The target is a putative RelE/StbE family toxin (addiction module toxin) of a toxin-antitoxin stability system from Rhizobiaceae.

Target sequence: MRVVFSRAARADLLTVGRHILEQNPARALPFMEELRSACMEITDMPHAFVELRLPRLTGVRRRPFGNYLIFYRIEDSTVQVMRILHGARDYARILRRMT

Starting minibinder sequence: MKKEEFKKIYQELQEAEKKLPPEEQEKAKPYLFAGALAAFVNPDGLKAFTEIKELSKGKSSKEVLEIAREVFKKYNFPESEIEKIVSILKELAQ

The two are predicted to dock like this:
Amino acid sequence: MRVVFSRAARADLLTVGRHILEQNPARALPFMEELRSACMEITDMPHAFVELRLPRLTGVRRRPFGNYLIFYRIEDSTVQVMRILHGARDYARILRRMT
Amino acid sequence: MKKEEFKKIYQELQEAEKKLPPEEQEKAKPYLFAGALAAFVNPDGLKAFTEIKELSKGKSSKEVLEIAREVFKKYNFPESEIEKIVSILKELAQ
């Protein structure tokens, strides 16, 4: 089983990285690697995290990581990371726009 | 490197990005971020980033990653730093 990042998730990853680099540059490289590793580790137990109960968004799961949420879907033998968003954001609204 | 020195370097990199054509700015962001990481973790990181940028003109994404490895090695980056930066760039620049 492999991990694939959506285009939106790659943009999110970059946004998170740039934010940390601005606020605490010593944390940027370690945090980015930790976040990437957390995404890769989903394949160990892909169904272990909570599935969202949102209309028209079946199969979307949420993994917490620090102040962020990793949103992903399992498709065939692939964990598709859809978005990586700060937990304080209105992610239900953001995710619904992806359909 | 001190946080204040880094902030000035990062601001200069972001200003250079803004001088690019708008259609190229989004494509440049992953590389600029990787360059900023390199500049923070190694005294020669900005030099390494500049050399990578010059050598990478007209190259594929895969070729750029290999150029980056070779240039970081030339500037004596530890292998663990090289792999972390290159892995992040590979993921961001797809």

All structures and outcomes here are computed predictions, and none comes from a binding experiment.

## Trial 1: F33Y

What happens when F33Y adds a hydroxyl to a ring in binder helix 2?

Prediction: F33Y ranks far worse. Phe33 lies against target Leu14, Gly17, Arg18, Leu21 and Met32, whereas the variant cannot be placed reliably. This largely nonpolar patch probably offers a buried hydroxyl no partner.

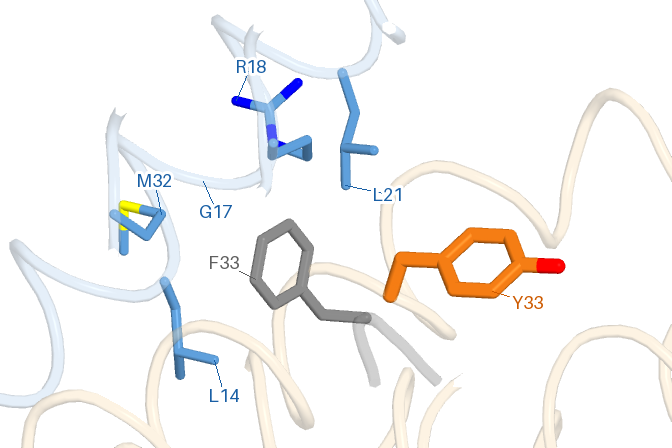
F33Y, with the old side chain gray, the new one orange, and target Leu14, Gly17, Arg18, Leu21 and Met32 blue. Only one of the repeated predictions is pictured each time, with dashes for its possible hydrogen bonds; only those that persist from model to model count as bonds in the text.

## Trial 2: E91M

How does the starting design respond to E91M, which removes a charge from helix 5?

Prediction: E91M makes it a far poorer predicted binder. Glu91 rests on target Phe5, and the variant has no dependable docking. Methionine should suit an aromatic neighbor, so the contacts leave this unexplained.

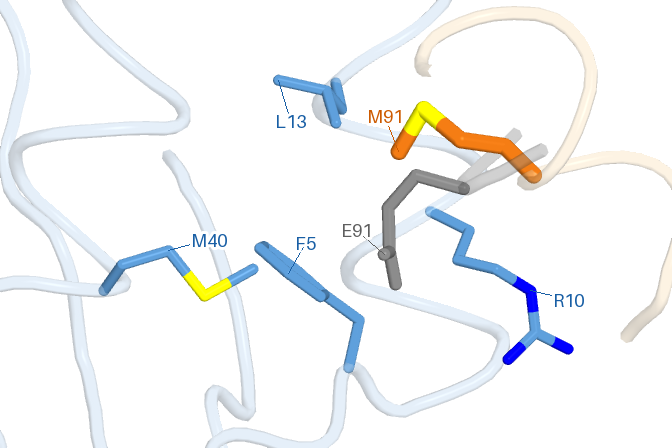
E91M overlaid on the earlier design's pose, with target Phe5, Arg10, Leu13 and Met40.

## Trial 3: F6H

Does the more polar ring of F6H suit binder helix 1?

Prediction: F6H is expected to hurt greatly. Phe6 touches target Leu21 and Pro25, and with histidine the binder's placement becomes uncertain. Those nonpolar residues likely favor a more hydrophobic partner.

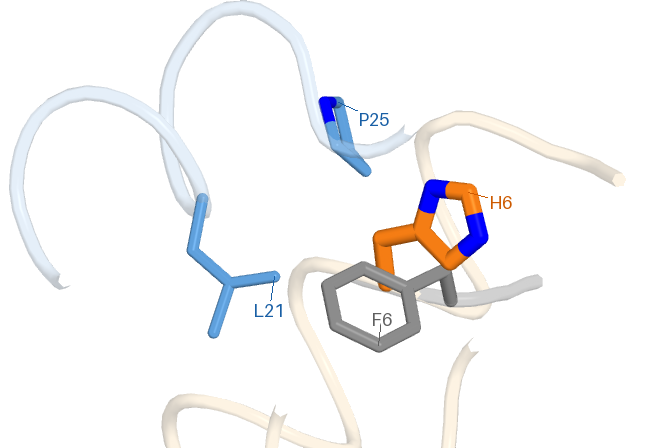
F6H beside target Leu21 and Pro25.

## Trial 4: F33R

Can a long, charged side chain stand in for the ring in F33R?

Prediction: F33R is predicted to bind far more weakly, and no reliable complex emerges. Arginine would bring positive charge near target Arg18 and into the patch of Leu14, Leu21 and Met32 that Phe33 covers, plausibly at a high cost.

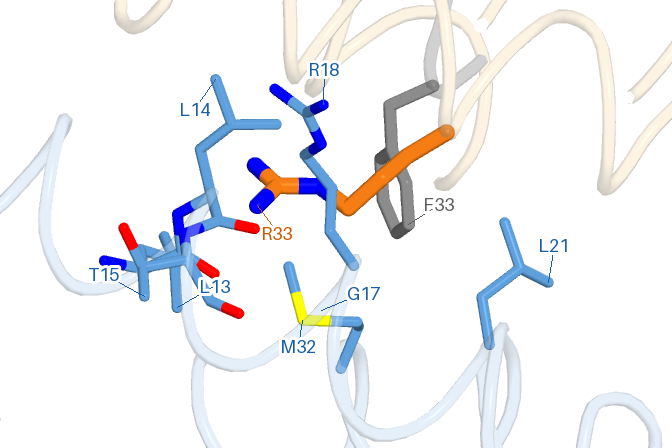
F33R overlaid on the earlier design's pose, with target residues including Leu14, Arg18, Leu21 and Met32.

## Trial 5: K29F

What does K29F, trading charge for a ring, do in binder helix 2?

Prediction: K29F ranks far worse, leaving the binding mode unresolved. Lys29 touches target Leu14 and sits near the like charge of Arg18. Removing that repulsion looks attractive, so these contacts do not account for the drop.

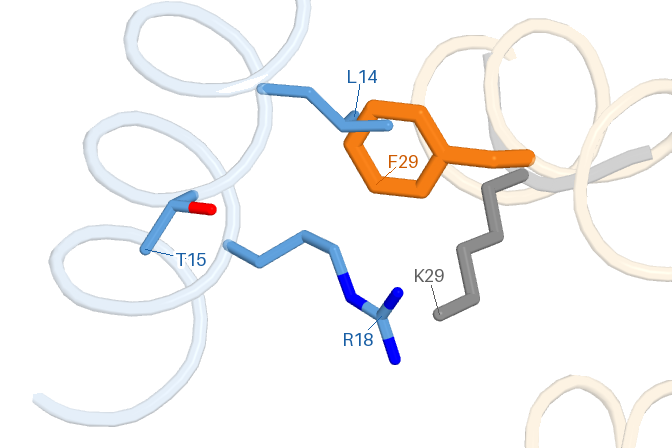
K29F overlaid on the earlier design's pose, with target Leu14, Thr15 and Arg18.

## Trial 6: L37R

How does L37R fare farther along binder helix 2?

Prediction: L37R gives a far poorer predicted binder, with no trustworthy placement. Leu37 nestles against target Ala28 and Leu29, whose side chains probably cannot compensate for burying a charge.

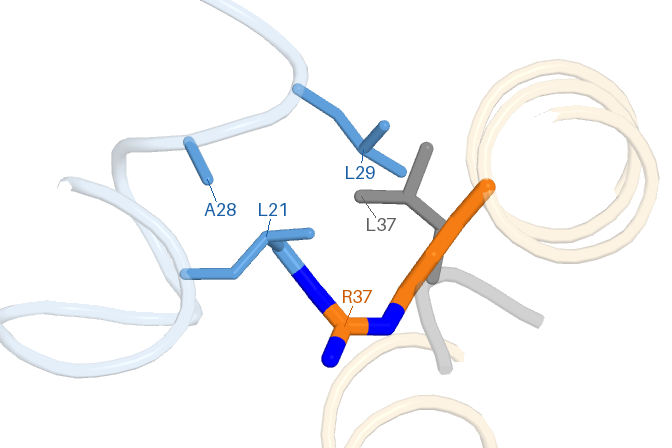
L37R with target Leu21, Ala28 and Leu29.

## Trial 7: K3Q

What follows when K3Q removes a charge near the start of binder helix 1?

Prediction: K3Q ranks better and enters the parent sequence. Lys3 touches target Pro25 and hydrogen bonds to the backbone of Gln23, while Gln3 keeps only the Pro25 contact in this model. A neutral side chain may suit the spot, but no new contact explains the gain.

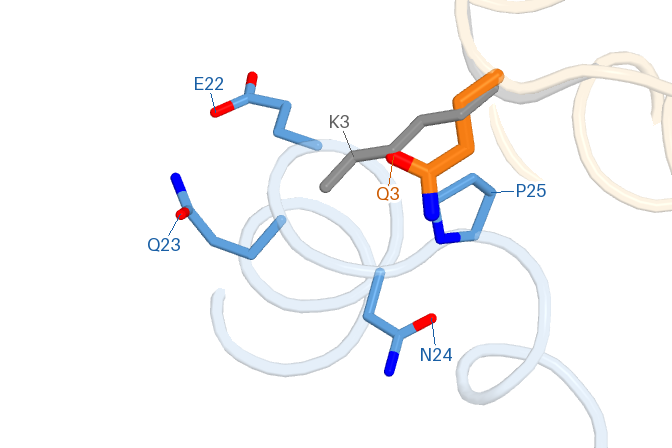
K3Q near target Glu22, Gln23, Asn24 and Pro25.

## Trial 8: A93I

Does A93I, at the end of binder helix 5, matter?

Prediction: A93I is expected to help, and the parent sequence becomes K3Q/A93I. Neither Ala93 nor Ile93 touches the target consistently. The benefit may be indirect, perhaps through packing within the binder.

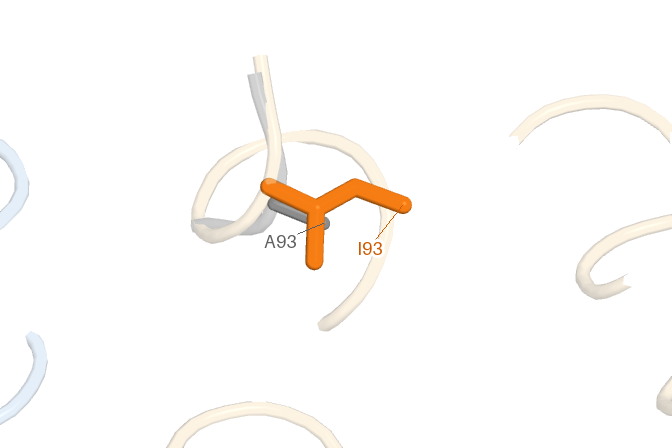
A93I, with no target residue close enough to draw.

## Trial 9: Q14L

What is the effect of Q14L, a nonpolar swap in binder helix 1?

Prediction: Q14L ranks about the same and is not kept. Gln14 hydrogen bonds to target Glu22, while the leucine only grazes Arg18 and Glu22. That bond apparently contributes little.

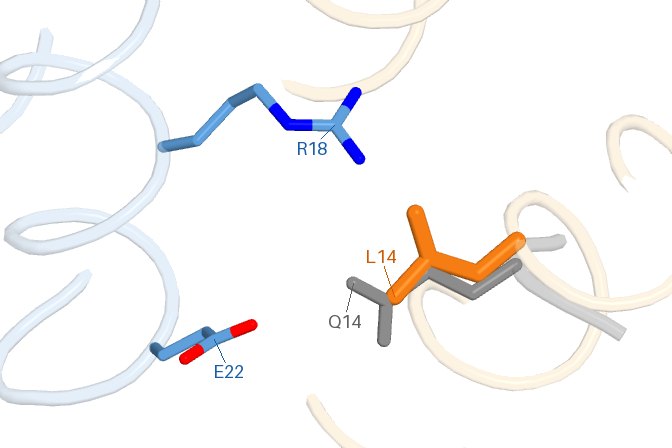
Q14L with target Arg18 and Glu22.

## Trial 10: F33T

How does a small polar residue perform in F33T?

Prediction: F33T is predicted to bind far more weakly. Thr33 still touches target Leu14 and Arg18 and hydrogen bonds to the latter, but loses Gly17, Leu21 and Met32. Binder Ala36 and Leu37 now reach target Leu21, and binder Lys29 meets Leu14 and escapes the charge of Arg18. None of this compensates. Together with F33Y and F33R, it suggests that the site needs both bulk and nonpolar character.

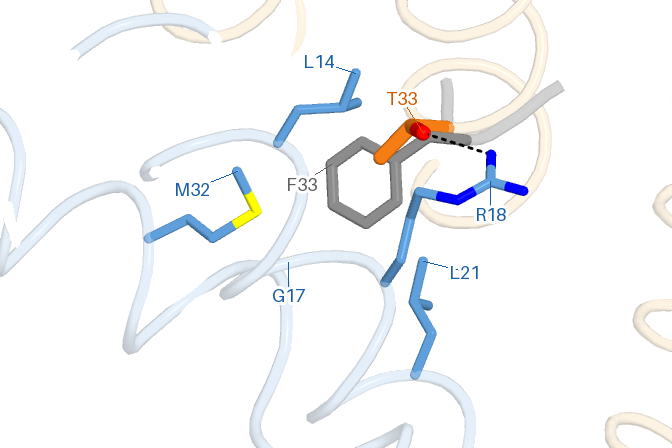
F33T with target Leu14, Gly17, Arg18, Leu21 and Met32.

## Trial 11: S87E

What comes of adding a negative charge to binder helix 5 with S87E?

Prediction: S87E leaves the ranking essentially unchanged, so the parent sequence stays. Ser87 just brushes target Arg36, and Glu87 forms a salt bridge with it. The cost of drawing both charges away from water may cancel their attraction.

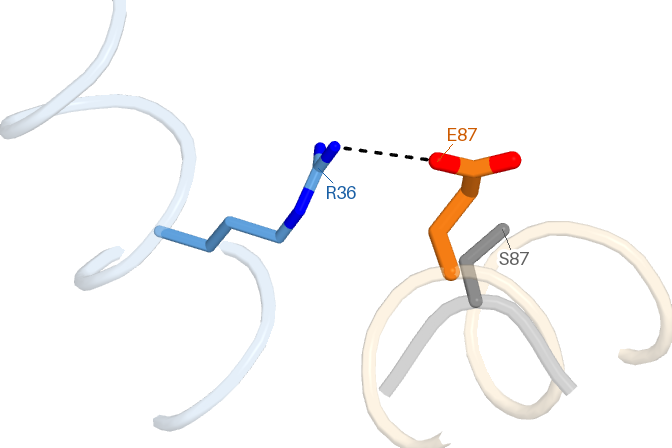
S87E beside target Arg36.

## Trial 12: F6L

Can F6L replace the helix 1 ring with an aliphatic side chain?

Prediction: F6L ranks worse. Leu6 keeps target Pro25 but loses Leu21. Binder Gln3 shifts from Pro25 to target Ala26, binder Lys7 picks up Pro25, and binder Lys84 loses target Leu29. Taken with F6H, this suggests that both reach and hydrophobicity matter here.

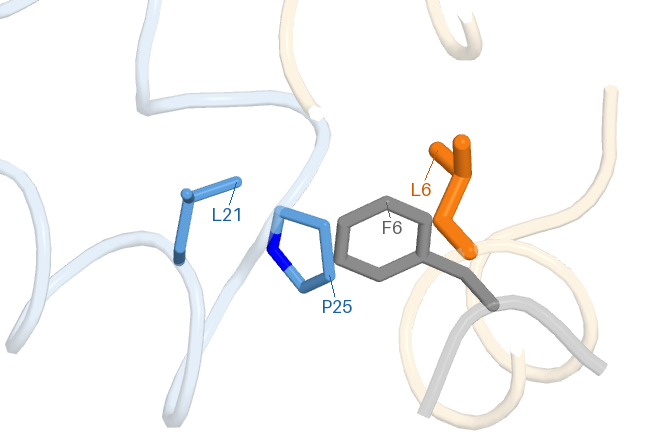
F6L with target Leu21 and Pro25.

## Trial 13: K84V

What happens when K84V puts a short, branched residue into binder helix 5?

Prediction: K84V is expected to hurt badly, and the complex is no longer modelled with confidence. Lys84 lies along target Leu29 and Glu33. Valine may be too short to span them, and it is also less favorable in a helix.

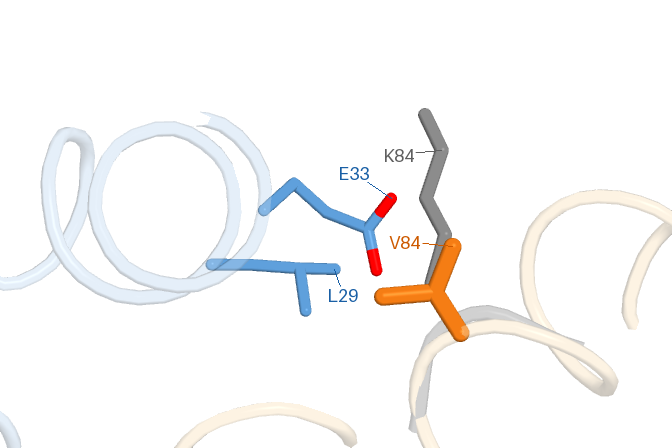
K84V overlaid on the earlier design's pose, with target Leu29 and Glu33.

## Trial 14: E91M

How does E91M fare in a parent sequence carrying K3Q/A93I?

Prediction: E91M now yields a better predicted binder and is carried forward. Where Glu91 touches only target Phe5, Met91 also reaches Leu13 and Arg36. Binder Ser87 settles against Arg36, while binder Gln3 loses a hydrogen bond to target Asn24 and binder Glu17 loses a salt bridge to target Arg18.

The broader packing plausibly outweighs those losses. Since the same edit ranks far worse in trial 2, its value depends on the surrounding sequence, though no variant shows whether K3Q, A93I or both are responsible.

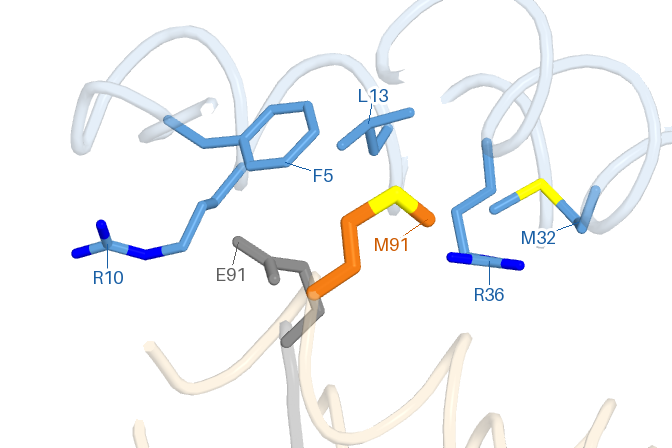
E91M with target Phe5, Arg10, Leu13, Met32 and Arg36.

## Trial 15: I85W

What does the extra bulk of I85W do in binder helix 5?

Prediction: I85W ranks far worse. Trp85 touches target Leu29, as Ile85 does. Target Met32 loses binder Ile88 and meets Leu92 instead, and salt bridges form from binder Glu17 and Lys84 to target Arg18 and Glu33, respectively. The large ring may disturb how the helix sits.

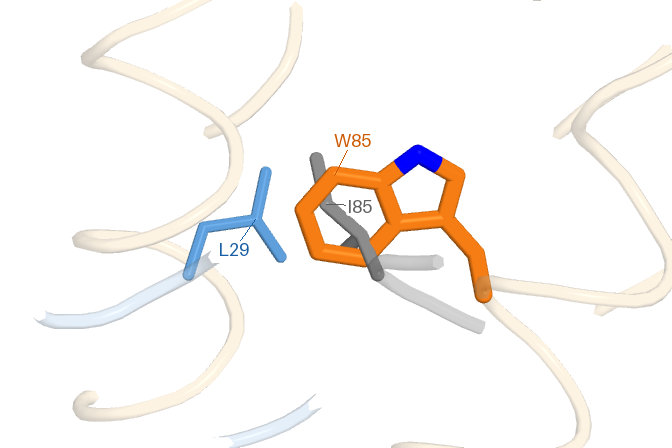
I85W beside target Leu29.

## Trial 16: M91Y

Does an aromatic ring suit binder position 91, as in M91Y?

Prediction: M91Y is predicted to bind far more weakly. Tyr91 keeps target Phe5 and Arg36 but trades Leu13 for Met40. Binder Ser87 loses Arg36, although binder Glu17 regains its salt bridge to target Arg18. A rigid ring probably fits less well than flexible methionine.

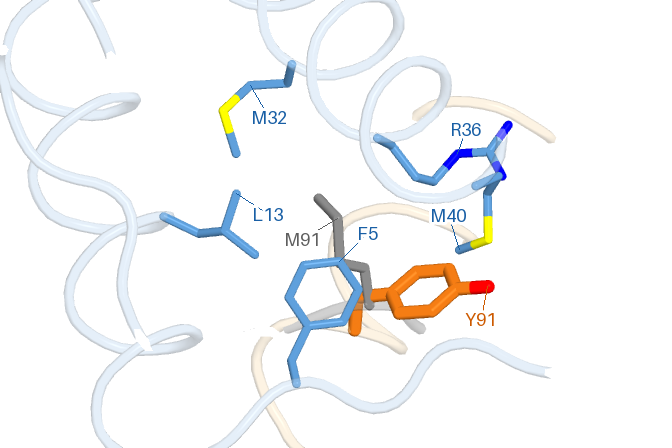
M91Y with target Phe5, Leu13, Met32, Arg36 and Met40.

## Trial 17: F40W

What changes when F40W enlarges a ring in binder helix 2?

Prediction: F40W ranks about level with the parent sequence and is not adopted. Both rings rest on target Pro25 and Ala26, so the added size seems tolerated but finds no new partner.

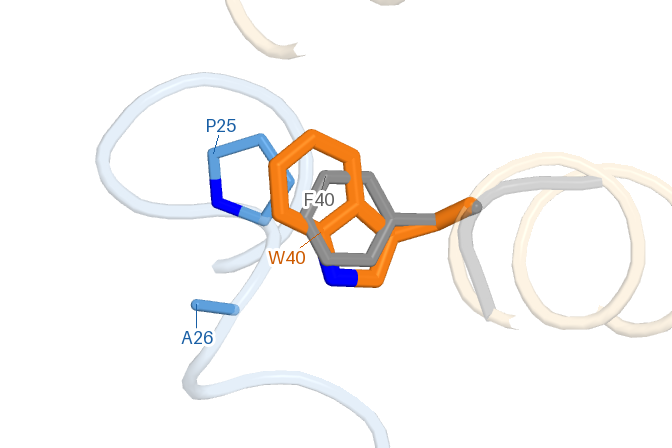
F40W with target Pro25 and Ala26.

## The resulting design

The overall best is K3Q/E91M/A93I, which ranks far better than the start and has a confidently predicted interface.

Final sequence: MKQEEFKKIYQELQEAEKKLPPEEQEKAKPYLFAGALAAFVNPDGLKAFTEIKELSKGKSSKEVLEIAREVFKKYNFPESEIEKIVSILKMLIQ

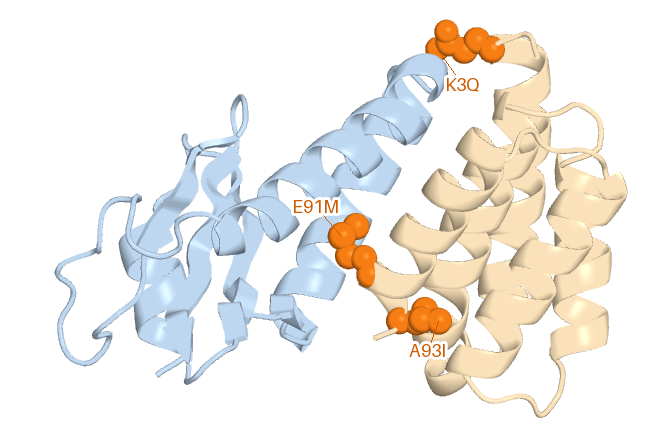
The whole final complex, with the target pale blue, the binder pale orange and the K3Q/E91M/A93I side chains as orange spheres.

## What this target wants

The predictions favor well-fitted nonpolar side chains against the target's helices. Phenylalanine is the best residue tried at binder position 33, covering target Leu14, Gly17, Arg18, Leu21 and Met32, and at position 6, spanning Leu21 and Pro25. Binder Leu37, Lys84 and Ile85 gather around target Leu29, while position 40 accepts either phenylalanine or tryptophan. With Gln3 and Ile93 in the binder, flexible Met91 is favored against target Phe5, Leu13 and Arg36.

The predictions disfavor polar or smaller residues at binder positions 6 and 33, arginine at 37, bulky rings at 85 and 91, and the hydrophobic swaps K29F and K84V. An added salt bridge or hydrogen bond brings no clear benefit in these variants, so preserving close nonpolar packing is expected to matter more.